Nanobody design against an HPF/RaiA family ribosome-associated protein

The target is an HPF/RaiA family ribosome-associated protein from Rhodocyclaceae, or possibly one domain of it.

Target sequence: MKVEVQAKGLSAATFFRQHARKRMNVALGRFRDSVQTITVHLSDINGPRGGADKLCRIVVRLKNSSLVVIEELGDDIFKVIDKVADRVHQSVSRQVGRVNRAARGQHRTITQLQLLPEAV

Starting nanobody, the first reference, with residues counted straight along the chain: QVQLVESGGGLVQPGGSLRLSCVASGFTLDFLFHNWFRQAPGKEREFVAGVNGHDGRTYYADSVKGRFTVSRDDAKNTVYLQMNSLKPEDTGVYYCKRFDVQTFEDLWGQGTQVTVSS

In silico complex, binder last:
């Protein structure tokens, strides 16, 4: 799954890029058949002073040409990436689930009754 | 065509207040950050304040916390920056900014001048 990561104004960006790629693959891996491209932008919007100045923006293009765009700001780039990953998972899950259920219209009750889900 | 237009700048005395507006045209406000930046003469552009369109959280540079408030009015496609207790060091050109998902570039307004002087 293609994950492009751009980092501007961040020291030691290699670790942040690797973390972003890992988190996006985890967040979106089950939707790989629906996802066309994933672009992550990491930046520091205030320079060397601390505070909530680390920005993560993710742009997910779905194969049906829909876009999901999530941004988050915080003081710790790893935590900001994690929050964006959770939000993008939820947004893509809703979009893909909506399309799939509309196309099918129904679910199979018999299959649901015959199987007990495994523990998480 | 998509653009951002700032207004509300002017000359004000120290301790005064101004309210800046950033009107979006060609698109509706969305779930992205809408940010304010400023640039003093001879200095680089710096972040001032922003609002996250997804959850409405606001963020401020340390130099303006407690004095400035960012907000949005979706019905008017407008983002505001209320500036109170203004200081001479707040002088500069104020820009609003957002990411443009069609061009993958930042979209900047033209800027509005704020001058805080006796």
């Amino acid at each position: 799954m293609k994950v492009e990561v751009q980092a501007k104004g961040l020291s030691a960006a290699t670790f942040f890029r690797q973390h972003a790629r890992k988190r996006m693959n985890v967040a979106l891996g089950r939707f790989r058949d629906s996802v066309q491209t994933i672009t992550v932008h990491l930046s520091d919007i205030n320079g060397p002073r601390g505070g909530a100045d680390k920005l993560c923006r993710i742009v997910v293009r779905l194969k049906n040409s829909s876009l999901v765009v999530i941004e988050e700001l915080g003081d710790d780039i790893f935590k900001v990436i994690d929050k964006v990953a959770d939000r993008v998972h939820q947004s893509v899950s809703r979009q893909v689930g909506r399309v799939n259920r509309a196309a099918r219209g129904q679910h199979r009750t018999i299959t649901q009754l015959q199987l007990l889900p495994e523990a998480v | 065509q998509v653009q951002l237009v700032e207004s509300g700048g002017g000359l004000v005395q120290p301790g005064g207040s101004l309210r800046l507006s950033c009107v979006a045209s060609g698109f509706t406000l969305d779930f992205l950050f809408h940010n304010w930046f400023r640039q003093a003469p001879g200095k680089e552009r710096e972040f001032v304040a922003g609002v996250n369109g997804h959850d409405g959280r606001t963020y401020y540079a340390d130099s303006v916390k407690g004095r400035f408030t960012v907000s949005r009015d979706d019905a008017k496609n407008t983002v505001y920056l209320q500036m109170n207790s203004l200081k001479p060091e707040d002088t500069g050109v104020y820009y609003c900014k957002r990411f443009d998902v069609q061009t993958f570039e930042d979209l900047w307004g033209q800027g509005t001048q704020v001058t805080v002087s006796s």

Everything below is computed, structures and outcomes alike: a structure prediction model scores each interface, and that score, not a laboratory assay, settles each comparison.

Trial 1. The mutation is Phe99Glu, in CDR3. In the reference, the binder's Phe99 lies against Arg57 and Val59 on a strand of the target. The variant ranks worse, so the reference stays. The model does not place Glu99 reliably, so its contacts cannot be read. An acid might seem welcome beside the target's Arg57, but a charged side chain is a poor substitute for a greasy ring against Val59, which may be the reason.

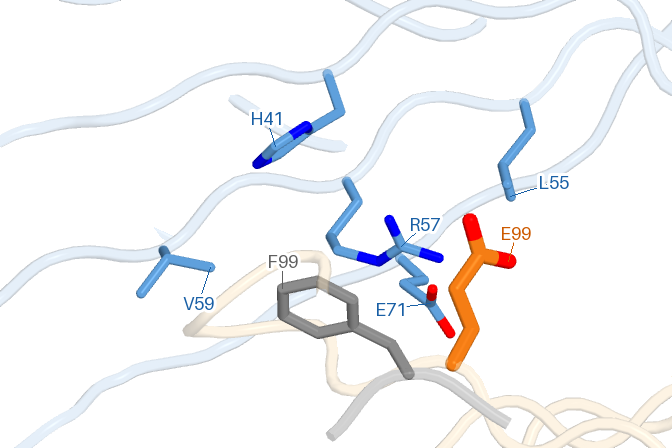
Phe99Glu, with the old side chain in gray, the new one in orange and target residues including Arg57 and Val59 in blue, the variant laid onto the earlier design's pose. Only one of the repeated predictions is pictured each time, with dashes for its possible hydrogen bonds; the discussion ignores those that don't recur across predictions.

Trial 2. The mutation is Tyr59Asp, in CDR2. The binder's Tyr59 covers the target's Ala52 and Leu73, and its side chain hydrogen-bonds to Glu72 and to the backbone of Leu73. By the model, the variant is less likely to bind, and the reference is kept. Asp59 has no dependable placement. A likely reason is charge: an acid here would sit near the target's own acid, Glu72.

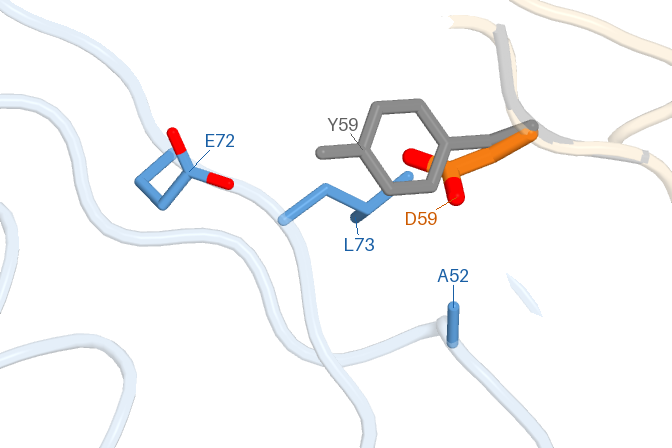
Tyr59Asp near the target's Ala52, Glu72 and Leu73, with the variant laid onto the earlier design's pose.

Trial 3. The mutation is Asp30Gly, in CDR1. Asp30 has no steady contact with the target. The variant scores level with the reference, which therefore stands. Gly30 makes no steady contact either, so the swap probably changes little that the target can feel.

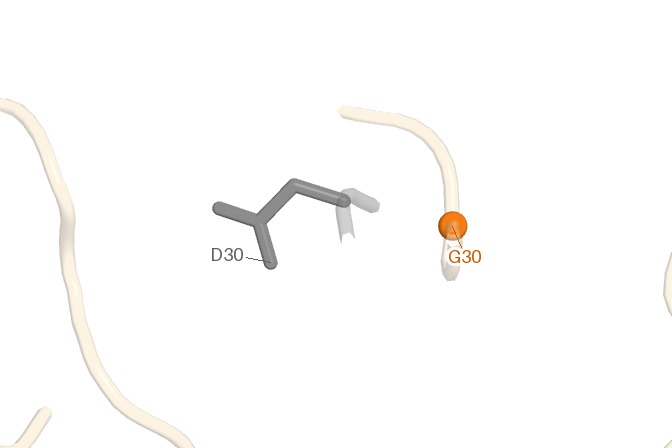
Asp30Gly, where no target residue is close enough to be drawn.

Trial 4. The mutation is Phe99Tyr, a return to the CDR3 residue that rests on the target's Arg57 and Val59. Predicted affinity is essentially unchanged, and the reference carries on. Tyr99 keeps both contacts and adds Val69, while the binder's Lys97 now comes near Arg57, a pairing of like charges. Keeping an aromatic ring probably preserves most of what Phe99 offers.

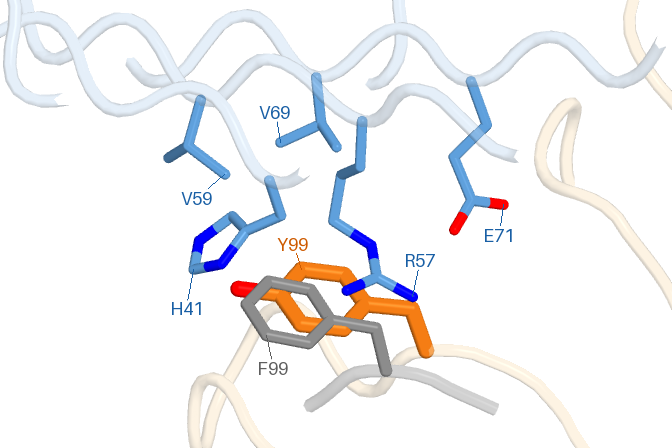
Phe99Tyr beside the target's Arg57, Val59 and Val69.

Trial 5. The mutations are Asp55Glu + Phe99Gln + Asp106Gln. In the reference, CDR2's Asp55 forms a salt bridge with the target's Arg87, though it also lies near the acidic Glu72. In CDR3, Phe99 contacts Arg57 and Val59, and Asp106 forms a salt bridge with Arg57. The triple variant scores below the reference and is dropped. None of the three new residues is placed with confidence. Glutamine is neutral, so Asp106Gln gives up a charge pair, but the trial cannot say which mutation costs most.

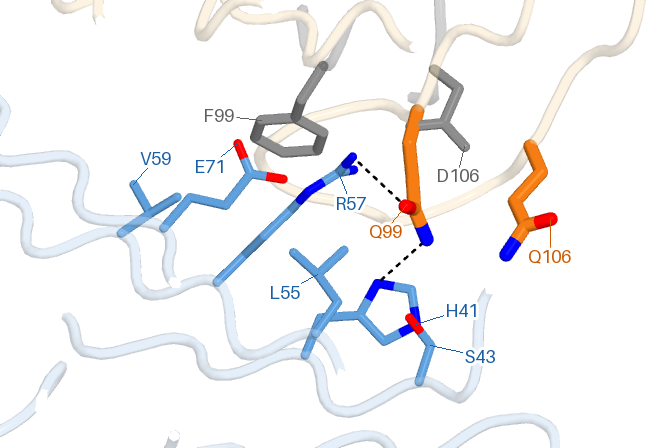
Phe99Gln and Asp106Gln, with target residues including Arg57 and Val59.

Trial 6. The mutations are Asp55Gln + Tyr59Leu + Phe99Gln. They replace the acid paired with the target's Arg87, the tyrosine bonded to Glu72 and resting on Ala52 and Leu73, and the ring over Arg57 and Val59. Together they are expected to reduce affinity, and the reference holds. The new contacts are again unreadable. Leucine cannot form the tyrosine's side-chain hydrogen bonds, which may contribute, but the three effects stay tangled.

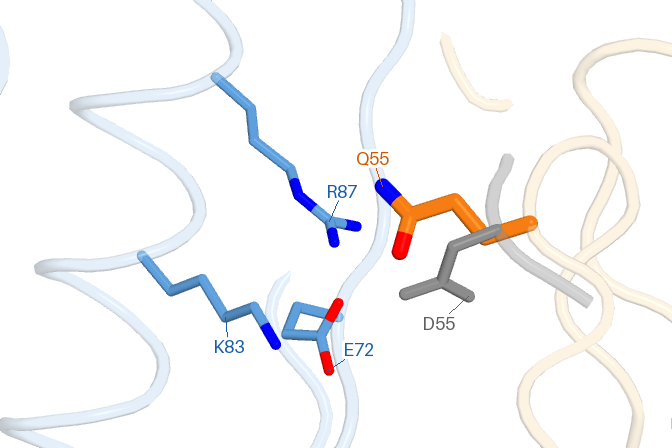
Asp55Gln near the target's Glu72, Lys83 and Arg87, with the variant laid onto the earlier design's pose.

Trial 7. The mutations are His54Tyr + Arg57Gly, both in CDR2. His54 touches the target's Ile70, and the binder's Arg57 sits near Lys83, positive beside positive. The pair ranks better than the reference and becomes the new one. Tyr54 keeps Ile70 and reaches the target's Arg87, Gly57 makes no steady contact, and the whole pose shifts. The wider aromatic contact and the removal of a like charge could each help; the trial does not separate them.

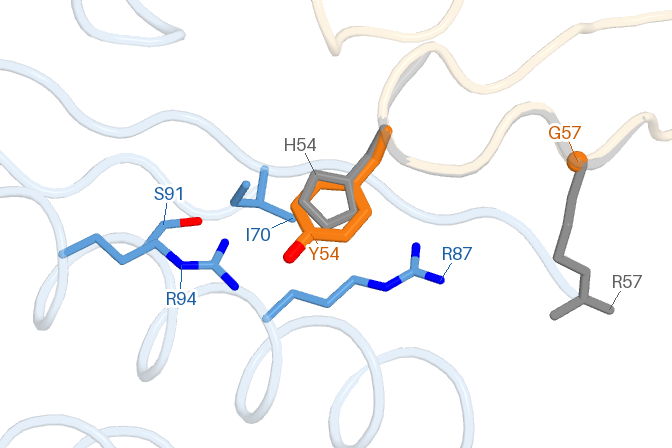
His54Tyr and Arg57Gly near the target's Ile70 and Arg87, with the old binder laid onto the new pose.

Trial 8. The mutation is Phe33Ile, in CDR1. In the shifted pose, the binder's Phe33 packs against Leu55, Glu71, Glu72 and Leu73, and its backbone hydrogen-bonds to Glu71. The variant is more likely to bind, by the model, and is carried forward as the reference. Ile33 gives up Leu55 but keeps the rest, including the backbone bond. Tyr59 now also rests on Glu72, and Asp55 no longer crowds that acid. Easing this like-charge contact may be part of the gain.

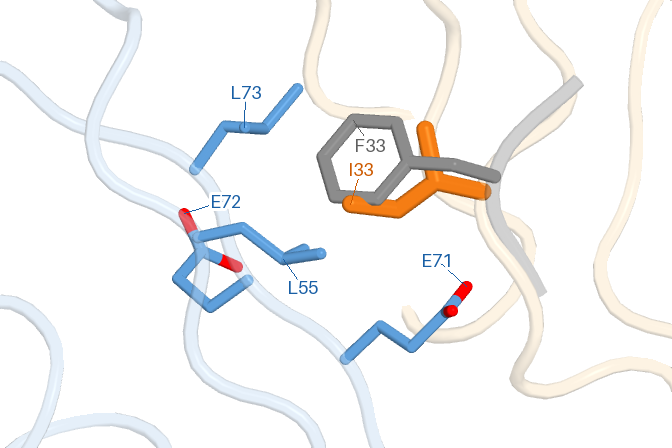
Phe33Ile beside the target's Leu55, Glu71, Glu72 and Leu73.

Trial 9. The mutation is Tyr54Met, at the CDR2 residue that now spans the target's Ile70 and Arg87. The variant falls far below the reference, which is retained. Met54 still meets Ile70 but loses Arg87. Methionine has no aromatic face to offer a positive charge, a plausible reason for the large drop.

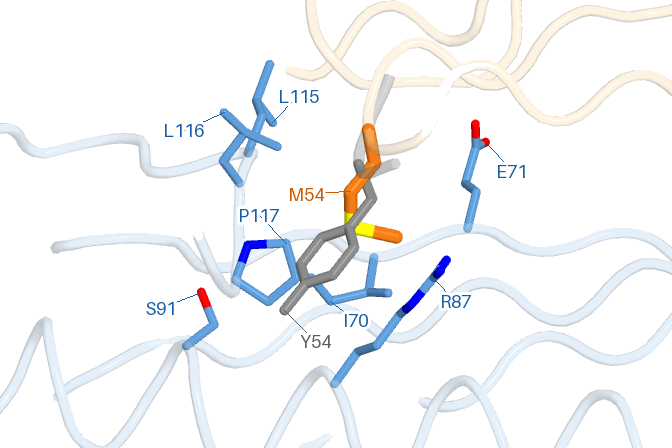
Tyr54Met, with target residues including Ile70 and Arg87.

Trial 10. The mutations are Phe31Ser + Ile33Phe + Tyr59Trp. Phe31, in CDR1, has no steady contact; Ile33 lies on Glu71, Glu72 and Leu73, with its backbone bonded to Glu71; Tyr59 covers Ala52, Glu72 and Leu73 and hydrogen-bonds to Glu72. This set is much less likely to bind, by the model, so the reference remains. Ser31 gains a hydrogen bond to the backbone of Val69, and Phe33 repeats the contacts of Ile33. Trp59 keeps Ala52 and Leu73 but loses Glu72, and the backbone bond from the binder's Phe47 to Asn46 disappears. The lost polar contacts may matter, though no single mutation can be blamed.

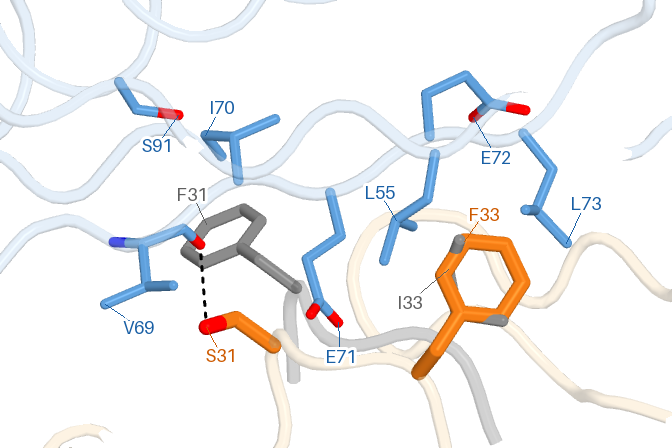
Ile33Phe and Phe31Ser, with target residues including Val69, Glu71, Glu72 and Leu73.

Trial 11. The mutations are Leu32Tyr + Asn52His. In CDR1, Leu32 sits on the target's Val69 and Glu71; in CDR2, the side chain of Asn52 hydrogen-bonds to Glu72 and to the backbone of Glu71. Predicted affinity drops sharply, and the reference is unchanged. Neither new residue can be placed with confidence. Both are bulkier than the originals, so crowding is possible, but the contacts cannot confirm it.

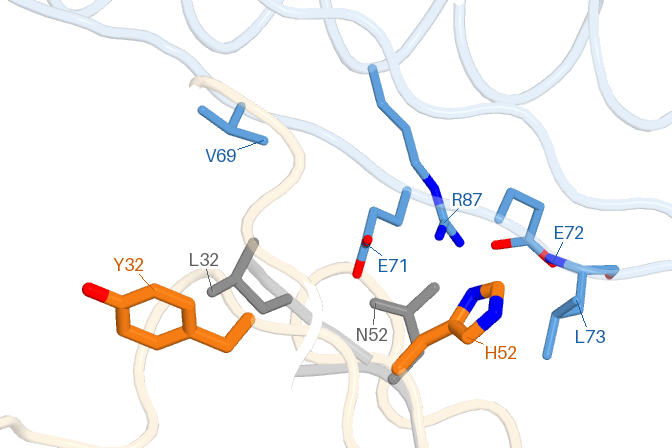
Asn52His and Leu32Tyr near the target's Val69, Glu71 and Glu72, with the variant laid onto the earlier design's pose.

Trial 12. The mutation is Tyr54Val, once more at the residue touching Ile70 and Arg87. It scores below the reference, which survives. Val54 holds on to Arg87 but loses Ile70, and the neighboring Asp55 loses its packing against Arg87. Valine is small and not aromatic, so it probably makes a weaker partner for the arginine even where contact persists.

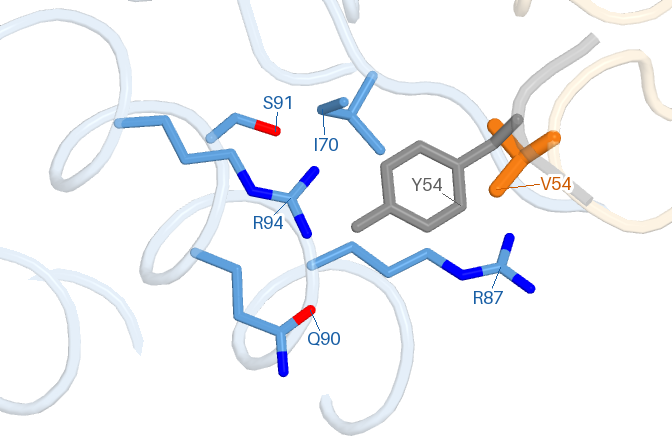
Tyr54Val, with target residues including Ile70 and Arg87.

Trial 13. The mutations are Phe31Pro + Tyr59Pro + Asp106Asn. Phe31 is without steady contact, Tyr59 serves Ala52, Glu72 and Leu73, and Asp106 holds its salt bridge with the target's Arg57. The triple variant ranks far worse and is set aside. The binder adopts a different pose, in which neither proline makes steady contact and Asn106 keeps only a hydrogen bond to Arg57. Proline has neither the ring nor the hydroxyl of tyrosine, which may hurt at 59, but the shares of the three are unknown.

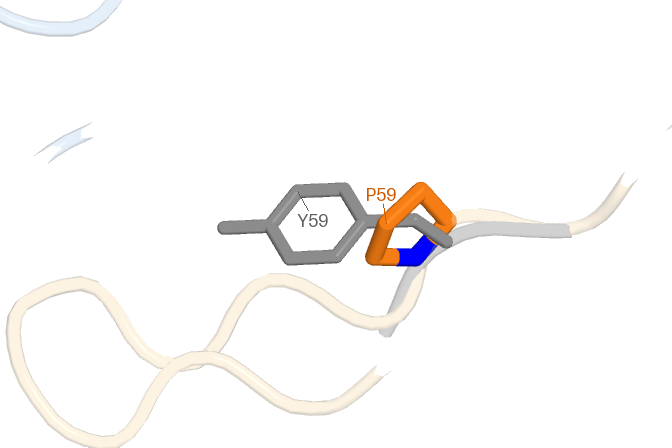
Tyr59Pro with the old binder laid onto the new pose, where no target residue is close enough to be drawn.

Trial 14. The mutation is Asn52Ser, which tests alone the CDR2 side chain bonded to Glu72 and to the backbone of Glu71. The variant is expected to reduce affinity, and the reference stays in place. Ser52 loses both bonds and only grazes Arg87, while Tyr59 lets go of Ala52. Serine is polar but shorter, so it probably cannot reach the same partners.

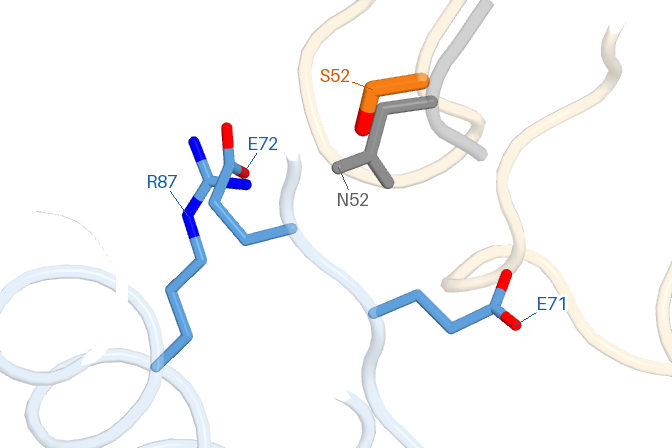
Asn52Ser beside the target's Glu71, Glu72 and Arg87.

Trial 15. The mutations are Tyr54Phe + Tyr59Lys + Phe99Asn. They alter the contact with Ile70 and Arg87, the one with Ala52, Glu72 and Leu73, and the CDR3 ring, now resting on Arg57 and Val69. The set ranks far below the reference, which is kept. No new contact can be read. Asparagine is small and polar where a greasy ring sat, one possible cause among three.

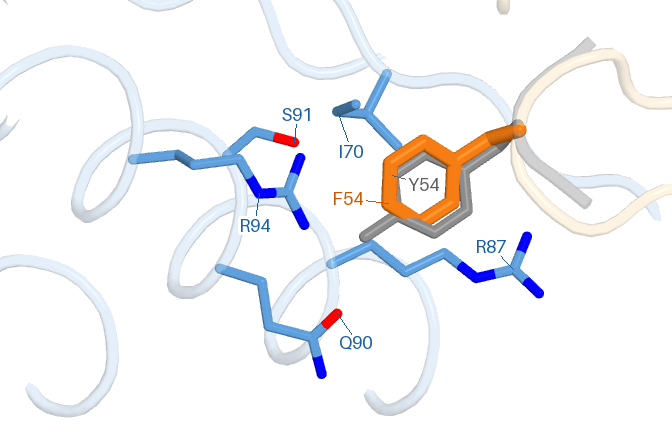
Tyr54Phe, with target residues including Ile70 and Arg87, the variant laid onto the earlier design's pose.

Trial 16. The mutations are Phe31Asp + Asn35Ile + Phe104Leu. Phe31 has no steady contact, Asn35 lightly meets Leu73, and CDR3's Phe104 skims Val59, Arg61 and Leu67. The combination scores above the reference and replaces it. Asp31 lies near Glu118, acid beside acid; Ile35 grazes Ile45; Leu104 keeps the same light contacts. Phe99 regains Val59, but Lys97 nears Arg57, Asn52 loses its bond to the backbone of Glu71, Tyr54 leaves Ile70, and Asp55 leaves Arg87. These contacts do not explain the gain, and no one mutation can claim it.

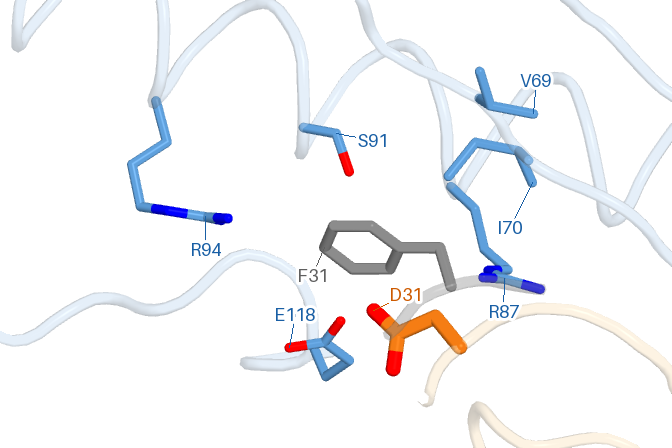
Phe31Asp, with target residues including Val69, Arg87 and Glu118.

The design from trial 16 is the best overall, and the model ranks it far above the starting nanobody.

Final design: QVQLVESGGGLVQPGGSLRLSCVASGFTLDDLIHIWFRQAPGKEREFVAGVNGYDGGTYYADSVKGRFTVSRDDAKNTVYLQMNSLKPEDTGVYYCKRFDVQTLEDLWGQGTQVTVSS

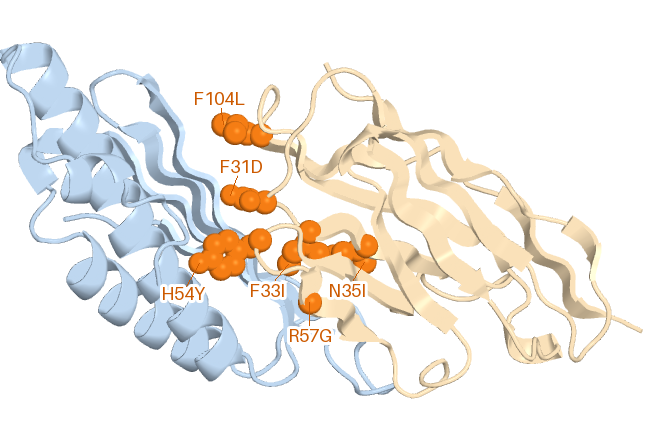
The whole final complex, with the target in pale blue, the binder in pale orange and the side chains that differ from the start as orange spheres.

What this target wants from a binder

The predictions favor a binder that lays greasy and aromatic side chains along the target's strands and matches its charges at the edges. Position 99 suits an aromatic ring over Arg57 and Val59: Phe and Tyr score alike, Glu alone scores worse, and Gln and Asn appear only in losing combinations. Position 59 favors Tyr against Ala52 and Leu73. Asp fails there alone, while Leu, Trp, Lys and Pro fail only in company.

At 54, Tyr against Arg87 outscores Met and Val, each tested singly, though Tyr itself arrived together with Arg57Gly. At 33, Ile beats Phe in a direct swap, resting on Glu71, Glu72 and Leu73. At 52, Asn is preferred to Ser, and its hydrogen bond to Glu72 persists in the final design. Leu32 on Val69 and Asp106 paired with Arg57 look worth keeping, but their replacements were never tested alone.

Avoid adding an acid near Glu72, or trading a buried ring for a small or charged side chain. Position 30 appears free to vary. The benefit of Asp31, Ile35 and Leu104 is best treated as a property of the set until each is tested separately.